Researcher: The target is a bacterial cupin: MAKSKVMIDNSRTRVTEWIFEPGEETGQHIHEYDYVVVPMEDGVLKIIDEDGSTTFSELKKGISYFKKKGVNHNVINNNKFPYSFIEIELK

The starting antibody Fv, numbered sequentially along its heavy (H:) and light (L:) chains, is: VH: QVQLVQSGAEVKKPGASVKVSCKAFGYTFILSVIHWVRQAPGQGLEWVGWILIINDETRYAQKFQGRVTMTRDTSISTAYMELSRLRSDDTAVYYCARFVEQFGEIVSSWGQGTMVTVSS VL: DIQMTQSPSSVSASVGDRVTIACQASQYVKKAINWYQQRPGKAPQLLIYKASTLLSGVPSRFSGSGSGTDFTLTINSLQPEDFATYYCQQNYGDPWTFGGGTKLEIK

Folding the sequences together gives this model.
Amino acid sequence: MAKSKVMIDNSRTRVTEWIFEPGEETGQHIHEYDYVVVPMEDGVLKIIDEDGSTTFSELKKGISYFKKKGVNHNVINNNKFPYSFIEIELK
Amino acid sequence: QVQLVQSGAEVKKPGASVKVSCKAFGYTFILSVIHWVRQAPGQGLEWVGWILIINDETRYAQKFQGRVTMTRDTSISTAYMELSRLRSDDTAVYYCARFVEQFGEIVSSWGQGTMVTVSS
Amino acid sequence: DIQMTQSPSSVSASVGDRVTIACQASQYVKKAINWYQQRPGKAPQLLIYKASTLLSGVPSRFSGSGSGTDFTLTINSLQPEDFATYYCQQNYGDPWTFGGGTKLEIK
Repeated sequence: MAKSKVMIDNSRTRVTEWIFEPGEETGQHIHEYDYVVVPMEDGVLKIIDEDGSTTFSELKKGISYFKKKGVNHNVINNNKFPYSFIEIELK
Repeated sequence: QVQLVQSGAEVKKPGASVKVSCKAFGYTFILSVIHWVRQAPGQGLEWVGWILIINDETRYAQKFQGRVTMTRDTSISTAYMELSRLRSDDTAVYYCARFVEQFGEIVSSWGQGTMVTVSS
Repeated sequence: DIQMTQSPSSVSASVGDRVTIACQASQYVKKAINWYQQRPGKAPQLLIYKASTLLSGVPSRFSGSGSGTDFTLTINSLQPEDFATYYCQQNYGDPWTFGGGTKLEIK
């Protein structure tokens, strides 16, 4: 399982670093807040969404993107190297 | 603009091999997954497999296992599909395709197709 | 492998008509269904993913619905440029499998 490290948790935001060894995954989970993903490296993640679809997500270091709350997925590191991203939840 | 540009048409005899190329433009090739899909004349679409460029992992449809090899050359942003021991029912247009999430959005791109004709 | 059965195999319709194309999976695929349009002599192009989500730039007259095993593509107010063959495809697992296609012909 991927490791998470909570860096900030206050009334407005929660900032978490997710760290994956090759092949590690978050497990199926639901996002309770709107959030921003900040990739820390170039890489690929495999996404298995609640709708059953499997897709690959192309990630570029420092190119952030926004997702609405309610996303329900499992995220898997398909890189040959450790991977990490920062997740910024907006309360 | 994202483009996938494939090699030209091929005519082959039964028992030969064919290697189709797919050159990528307009995005970071190492981050790609490239699918290969074929379409026999007047027929529907048939998935052949995919290659994940970053780790060289492949998946092939059972029908092609043992006859297909997918590779890539990252120095020229090119993916390849090689099909061996060709038979007449391998005559088809072969497409490379990209179907990924990029920056939170689904994107899809297809090459123009490569006609492979197998005839004696 | 998950078989996709598509019906009808062809349909003739007039501009302005409403057309519905059906797709059935041989097993449960949740909403992991994509729809493609293929014009004669061209590569397929994605229209809809996750059963009902339109790809950016796809006209709103296209819609998708369904879950589980039964899915539909609907074209409201058919236009001349919609003359093409349409394929459903599942990405619930590997291998991807496609329906046999529905050829839409304009009367």

Modeller: Every structure and binding outcome here is a computed prediction, with no affinity measurement behind it.

Researcher: What does L:A32G do?

Modeller: It is predicted to be neutral, so the parent sequence stays. In CDR-L1, L:A32 forms a backbone hydrogen bond with target D51 and rests against target G52 and S53. Glycine only grazes D51, while H:S32 gains a hydrogen bond to target E58, which may compensate.

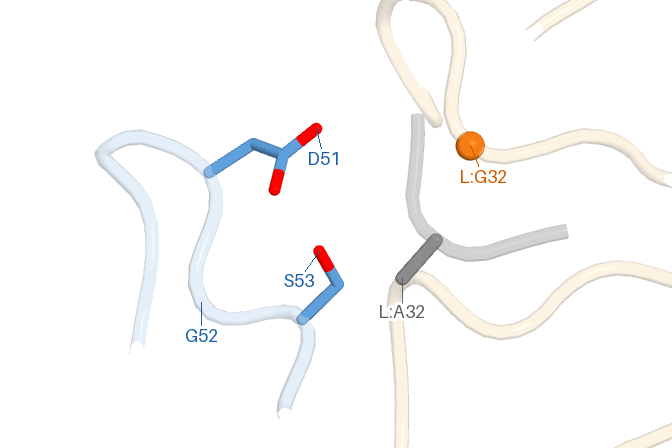
L:A32G, with the old side chain gray, the new residue orange, and target D51, G52 and S53 blue. Here and below, any dashes link polar atoms that lie close in one sampled model; the description keeps to bonds found in a majority of the models.

Researcher: And H:E101N/L:L55A?

Modeller: No real change in binding is expected. In CDR-H3, H:E101 pairs its backbone with target strand residues F56 and E58 and forms a salt bridge with target K67. Asparagine keeps only the F56 pairing of these, but adds a hydrogen bond to target T55, perhaps an even trade. Neither residue at L:55 holds a target contact.

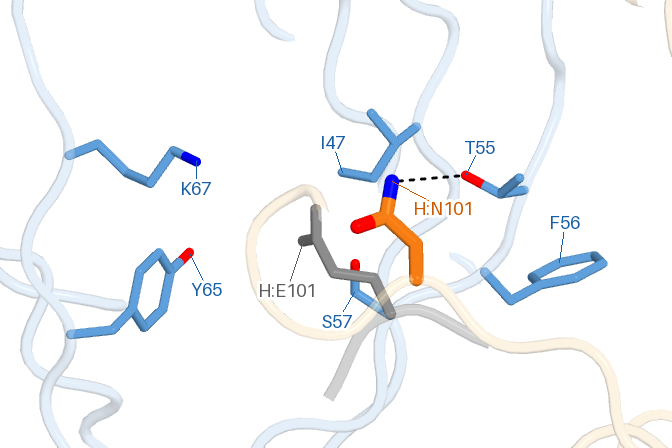
H:E101N beside target T55, F56, S57 and K67.

Researcher: How does H:N55T/H:G104K fare?

Modeller: It is predicted to be deleterious. In CDR-H2, threonine loses the hydrogen bond from H:N55 to the target N78 backbone. H:K104 lies against target K67, where like charges may repel, and H:E101 loses its bonds to target S57 and E58. Either substitution could be responsible.

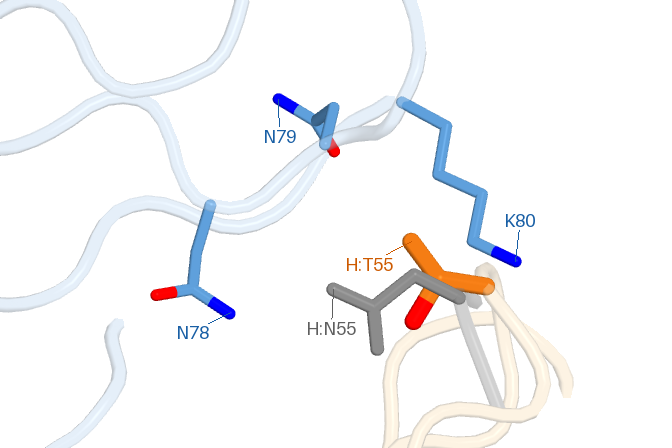
H:N55T beside target N78, N79 and K80.

Researcher: What about L:K31Y?

Modeller: The prediction is neutral. This CDR-L1 lysine touches target D51 and bonds to its backbone, whereas tyrosine merely brushes target D49. A new hydrogen bond from H:S32 to target E58 may offset the loss.

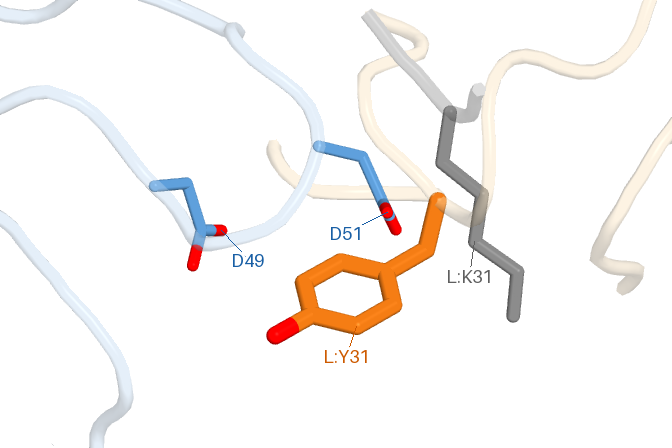
L:K31Y with target D49 and D51.

Researcher: And H:T28S/H:F103W?

Modeller: This mutant is expected to bind about as well as the parent sequence. Tryptophan extends the CDR-H3 contact from target I63 to L59 and K60, while serine in CDR-H1 gives up a faint touch on K60. Covering more surface brings no evident gain here.

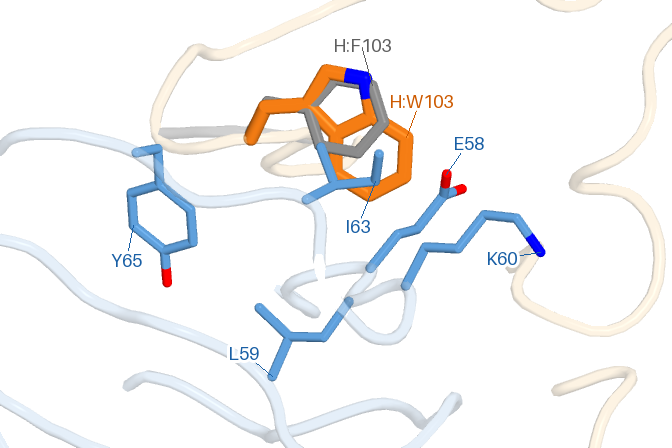
H:F103W near target L59, K60 and I63.

Researcher: What happens with H:N55Y/H:Q102N?

Modeller: The pair is expected to hurt. Tyrosine bonds to the backbone along target loop N78 to K80, but H:L52 comes off target F56. The shorter H:N102 also loses glutamine's hydrogen bond to target E58. Those losses on the strand may outweigh the gains on the loop.

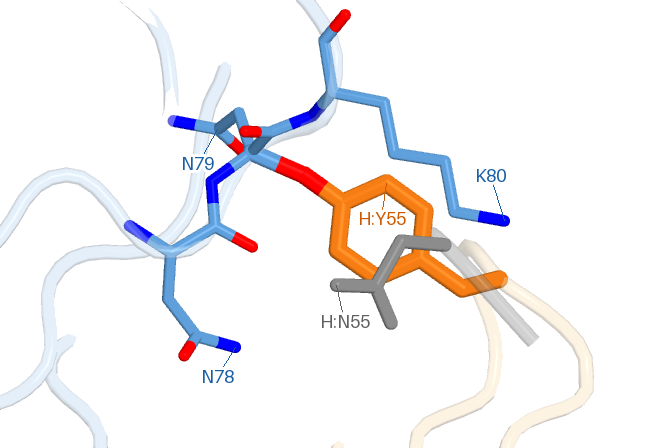
H:N55Y with target N78, N79 and K80.

Researcher: How about H:V100M/H:F103G/L:K31Y?

Modeller: It is predicted to bind more tightly and becomes the parent sequence. In CDR-H3, valine touches only target E58, while the longer, flexible methionine also reaches the aromatic target F56. H:Q102 settles against E58 too. Glycine gives up the contact with target I63, and L:Y31 has no lasting contact. Hydrophobic packing by methionine is a plausible cause, though the substitutions arrive together.

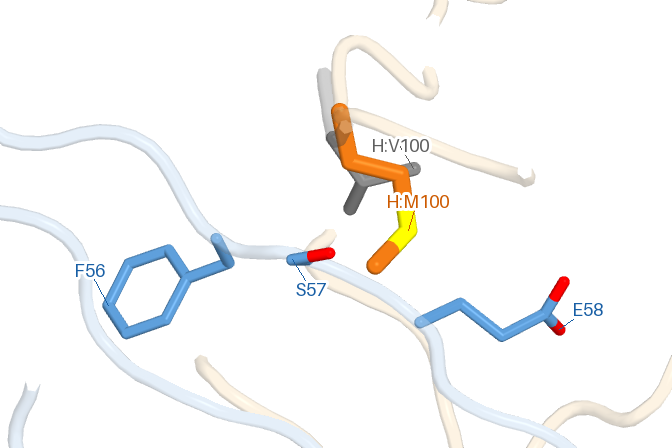
H:V100M beside target F56, S57 and E58.

Researcher: What does L:A32G do in this background?

Modeller: It is again predicted to be neutral. Neither alanine nor glycine holds on to the target here, so the methyl group seems dispensable.

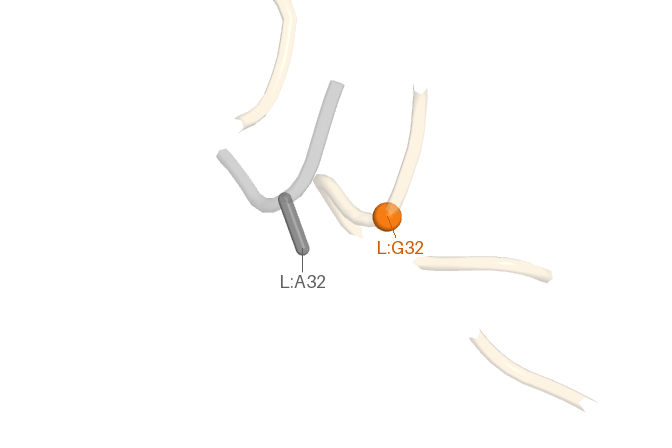
L:A32G, with no target residue near enough to draw.

Researcher: And H:E57S/H:M100V/L:K30T?

Modeller: That mutant is predicted to bind far more weakly. Serine in CDR-H2 loses a salt bridge to target K46 and a hydrogen bond to target N78. Valine no longer reaches target F56, and H:Q102 releases target E58. In CDR-L1, threonine trades a salt bridge with target E50 for contacts with D51. Lost charge pairing and lost packing may both contribute.

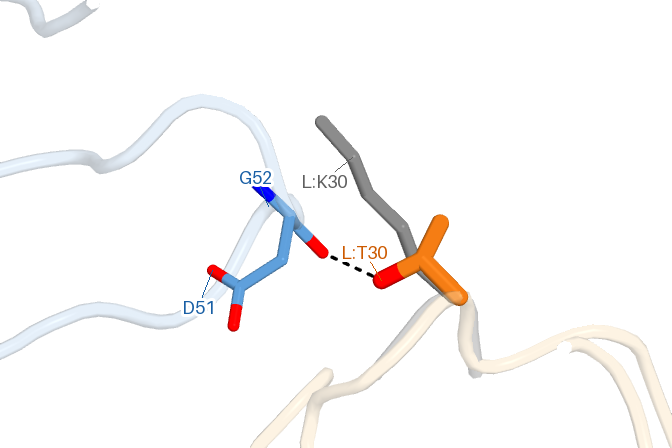
L:K30T near target D51 and G52, with the old binder laid onto the new pose.

Researcher: What about L:G93D?

Modeller: It is expected to make little difference. This CDR-L3 position has no stable target contact before or after, although L:Y31 picks up a hydrogen bond to target E50.

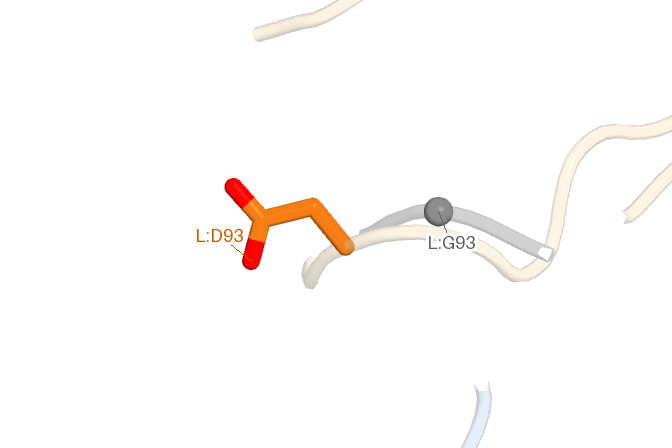
L:G93D, with no target residue within drawing range.

Researcher: And L:V29F?

Modeller: It is predicted to be beneficial and joins the parent sequence. Neither side chain makes a steady target contact, but nearby L:Y31 now leans on target E50 and hydrogen-bonds to it. Phenylalanine may reshape CDR-L1 from within. The same bond appears with the neutral L:G93D, however, so it cannot explain the gain alone.

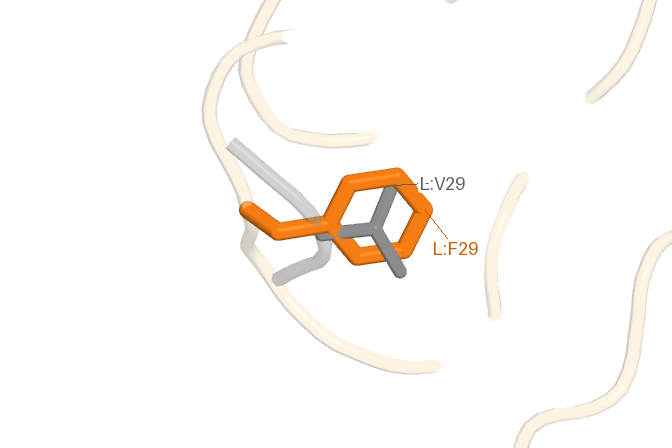
L:V29F, with the old binder laid onto the new pose and no target residue close enough to draw.

Researcher: How does H:L52Y/H:E57Y fare?

Modeller: It is predicted to bind more weakly. In CDR-H2, H:Y52 keeps leucine's contact with target F56 and adds V44 and N78, but H:I54 loses V44, possibly through crowding. H:Y57 drops glutamate's hydrogen bond to target N78, and L:Y31 loses its bond to target E50.

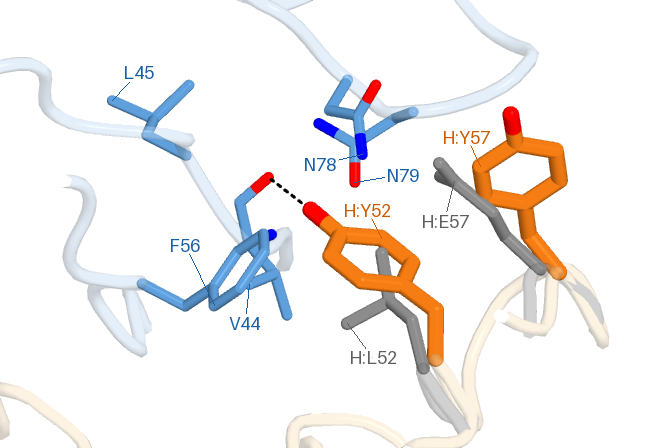
H:L52Y/H:E57Y with target V44, F56 and N78.

Researcher: What about H:N55A/L:K50H/L:N91Y?

Modeller: Together they are predicted to be neutral. Alanine loses the bond to the target N78 backbone, and histidine in CDR-L2 replaces the salt bridge to target D49 with a hydrogen bond. In CDR-L3, tyrosine turns a glancing contact into packing against target S53 and T55, which may balance those changes.

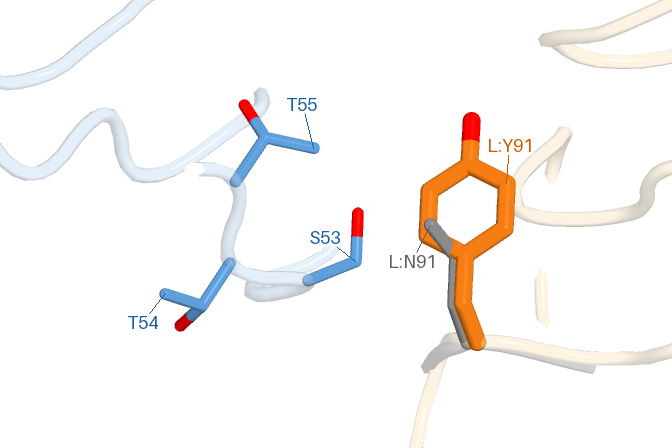
L:N91Y beside target S53, T54 and T55.

Researcher: And H:G104P?

Modeller: Proline is expected to hurt. It touches target Y65 but loses glycine's backbone hydrogen bond to target K67, and H:E101 loses its bond to target S57. Proline is rigid and lacks an amide hydrogen, so it probably cannot reproduce the arrangement glycine allows in CDR-H3.

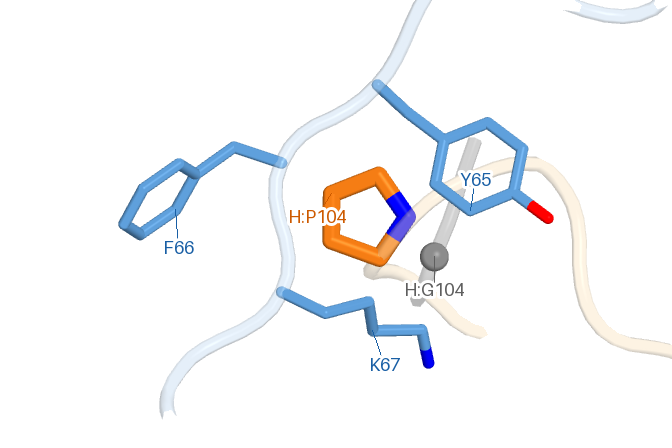
H:G104P near target Y65, F66 and K67.

Researcher: What does H:M100V/H:G104F do?

Modeller: It is predicted to be strongly deleterious. Valine gives up target F56, while phenylalanine only skims target F66 and K67 and loses the backbone bond to K67. As with proline, H:E101 and H:Q102 lose contacts on the target strand, suggesting that CDR-H3 sits less well.

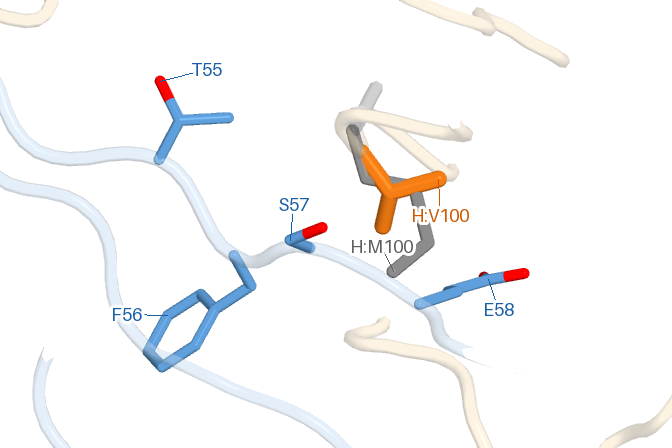
H:M100V with target F56, S57 and E58.

Researcher: How about H:F99L/H:G103P?

Modeller: This pair is expected to hurt a great deal. Neither residue at H:99 keeps a target contact. H:P103 presses on target Y65, which glycine only grazes, and H:G104 loses its bond to target K67. A change in CDR-H3 shape is plausible, but the contacts hardly explain so large a drop.

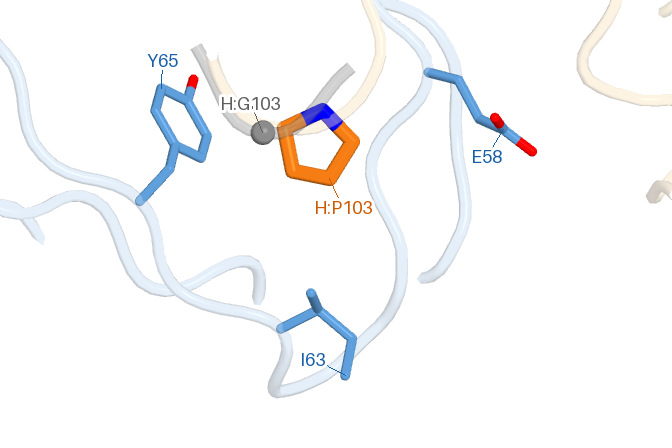
H:G103P near target E58, I63 and Y65.

Researcher: And H:L52F/H:M100V/L:Y31M?

Modeller: It is predicted to bind much more weakly. H:F52 spreads onto target V44 and N78 as H:I54 leaves V44, and L:M31 loses tyrosine's hold on target E50. Valine again falls short of target F56. Each mutant restoring H:V100 fares far worse, which points to methionine's importance without isolating it.

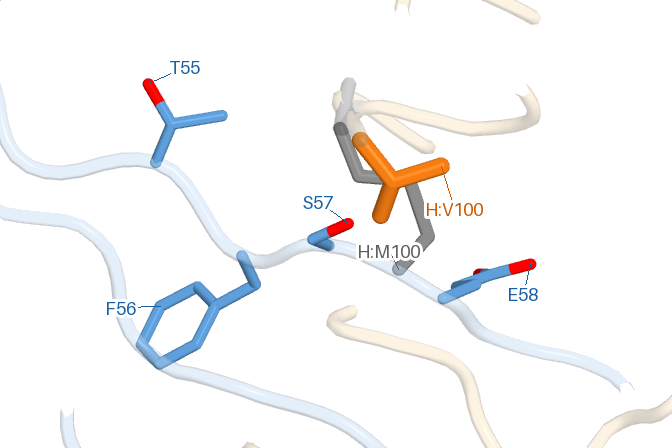
H:M100V beside target T55, F56, S57 and E58.

Researcher: What happens with L:A32G/L:P95Q?

Modeller: The pair is expected to help and is carried forward. Glycine keeps alanine's backbone bond to target D51, and L:95 in CDR-L3 has no steady contact either way. L:Y31 lets go of target E50, but L:K30 gains a backbone bond to D51 and L:N91 bonds to the target T54 backbone. Since L:A32G is neutral in earlier backgrounds, removing proline may be what lets CDR-L3 meet the strand, though the two could act together.

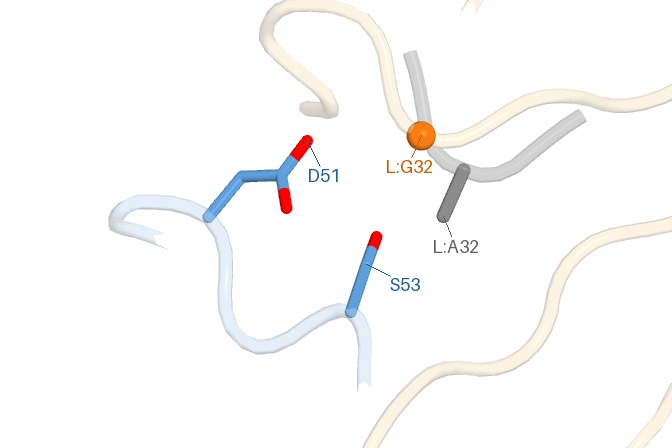
L:A32G with target D51 and S53.

Researcher: Which design is best overall?

Modeller: The one carrying H:V100M/H:F103G/L:V29F/L:K31Y/L:A32G/L:P95Q. It is predicted to bind far more tightly than the starting antibody, with a confidently modelled interface.

Its sequence is: VH: QVQLVQSGAEVKKPGASVKVSCKAFGYTFILSVIHWVRQAPGQGLEWVGWILIINDETRYAQKFQGRVTMTRDTSISTAYMELSRLRSDDTAVYYCARFMEQGGEIVSSWGQGTMVTVSS VL: DIQMTQSPSSVSASVGDRVTIACQASQYFKYGINWYQQRPGKAPQLLIYKASTLLSGVPSRFSGSGSGTDFTLTINSLQPEDFATYYCQQNYGDQWTFGGGTKLEIK

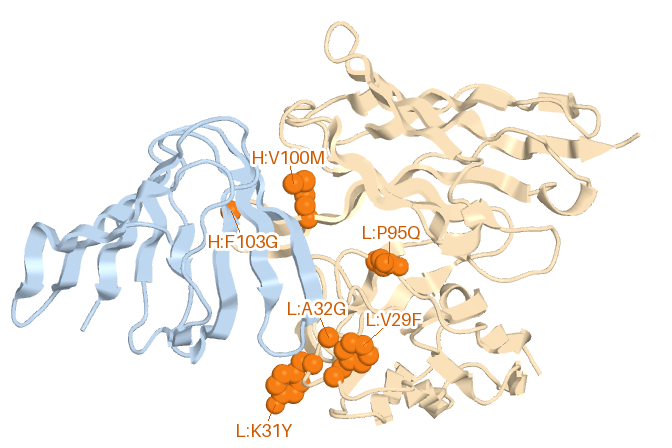
The final complex, with the target pale blue, the binder pale orange and the substituted side chains as orange spheres.

Researcher: What does this target want from a binder?

Modeller: The predictions favor a grip centered on target F56 to E58. Hydrophobic H:V33, H:W50, H:L52 and the long H:M100 gather around F56. H:E101 pairs with the strand's backbone, while positive H:R98 and polar H:Q102 engage E58. Glycine suits H:103 and H:104, the latter bonding through its backbone to target K67, and polar H:N55 and H:E57 bond to target N78.

On the light chain, the favored design places lysines L:K30 and L:K50 against acidic target E50 and D49, has phenylalanine at L:29, and offers backbone hydrogen bonds along target D51 to T54.

The predictions argue against proline at H:104. From combined substitutions only, they also disfavor valine at H:100, proline at H:103, large residues at H:104, aromatics at H:52, shortening H:Q102 and replacing H:E57.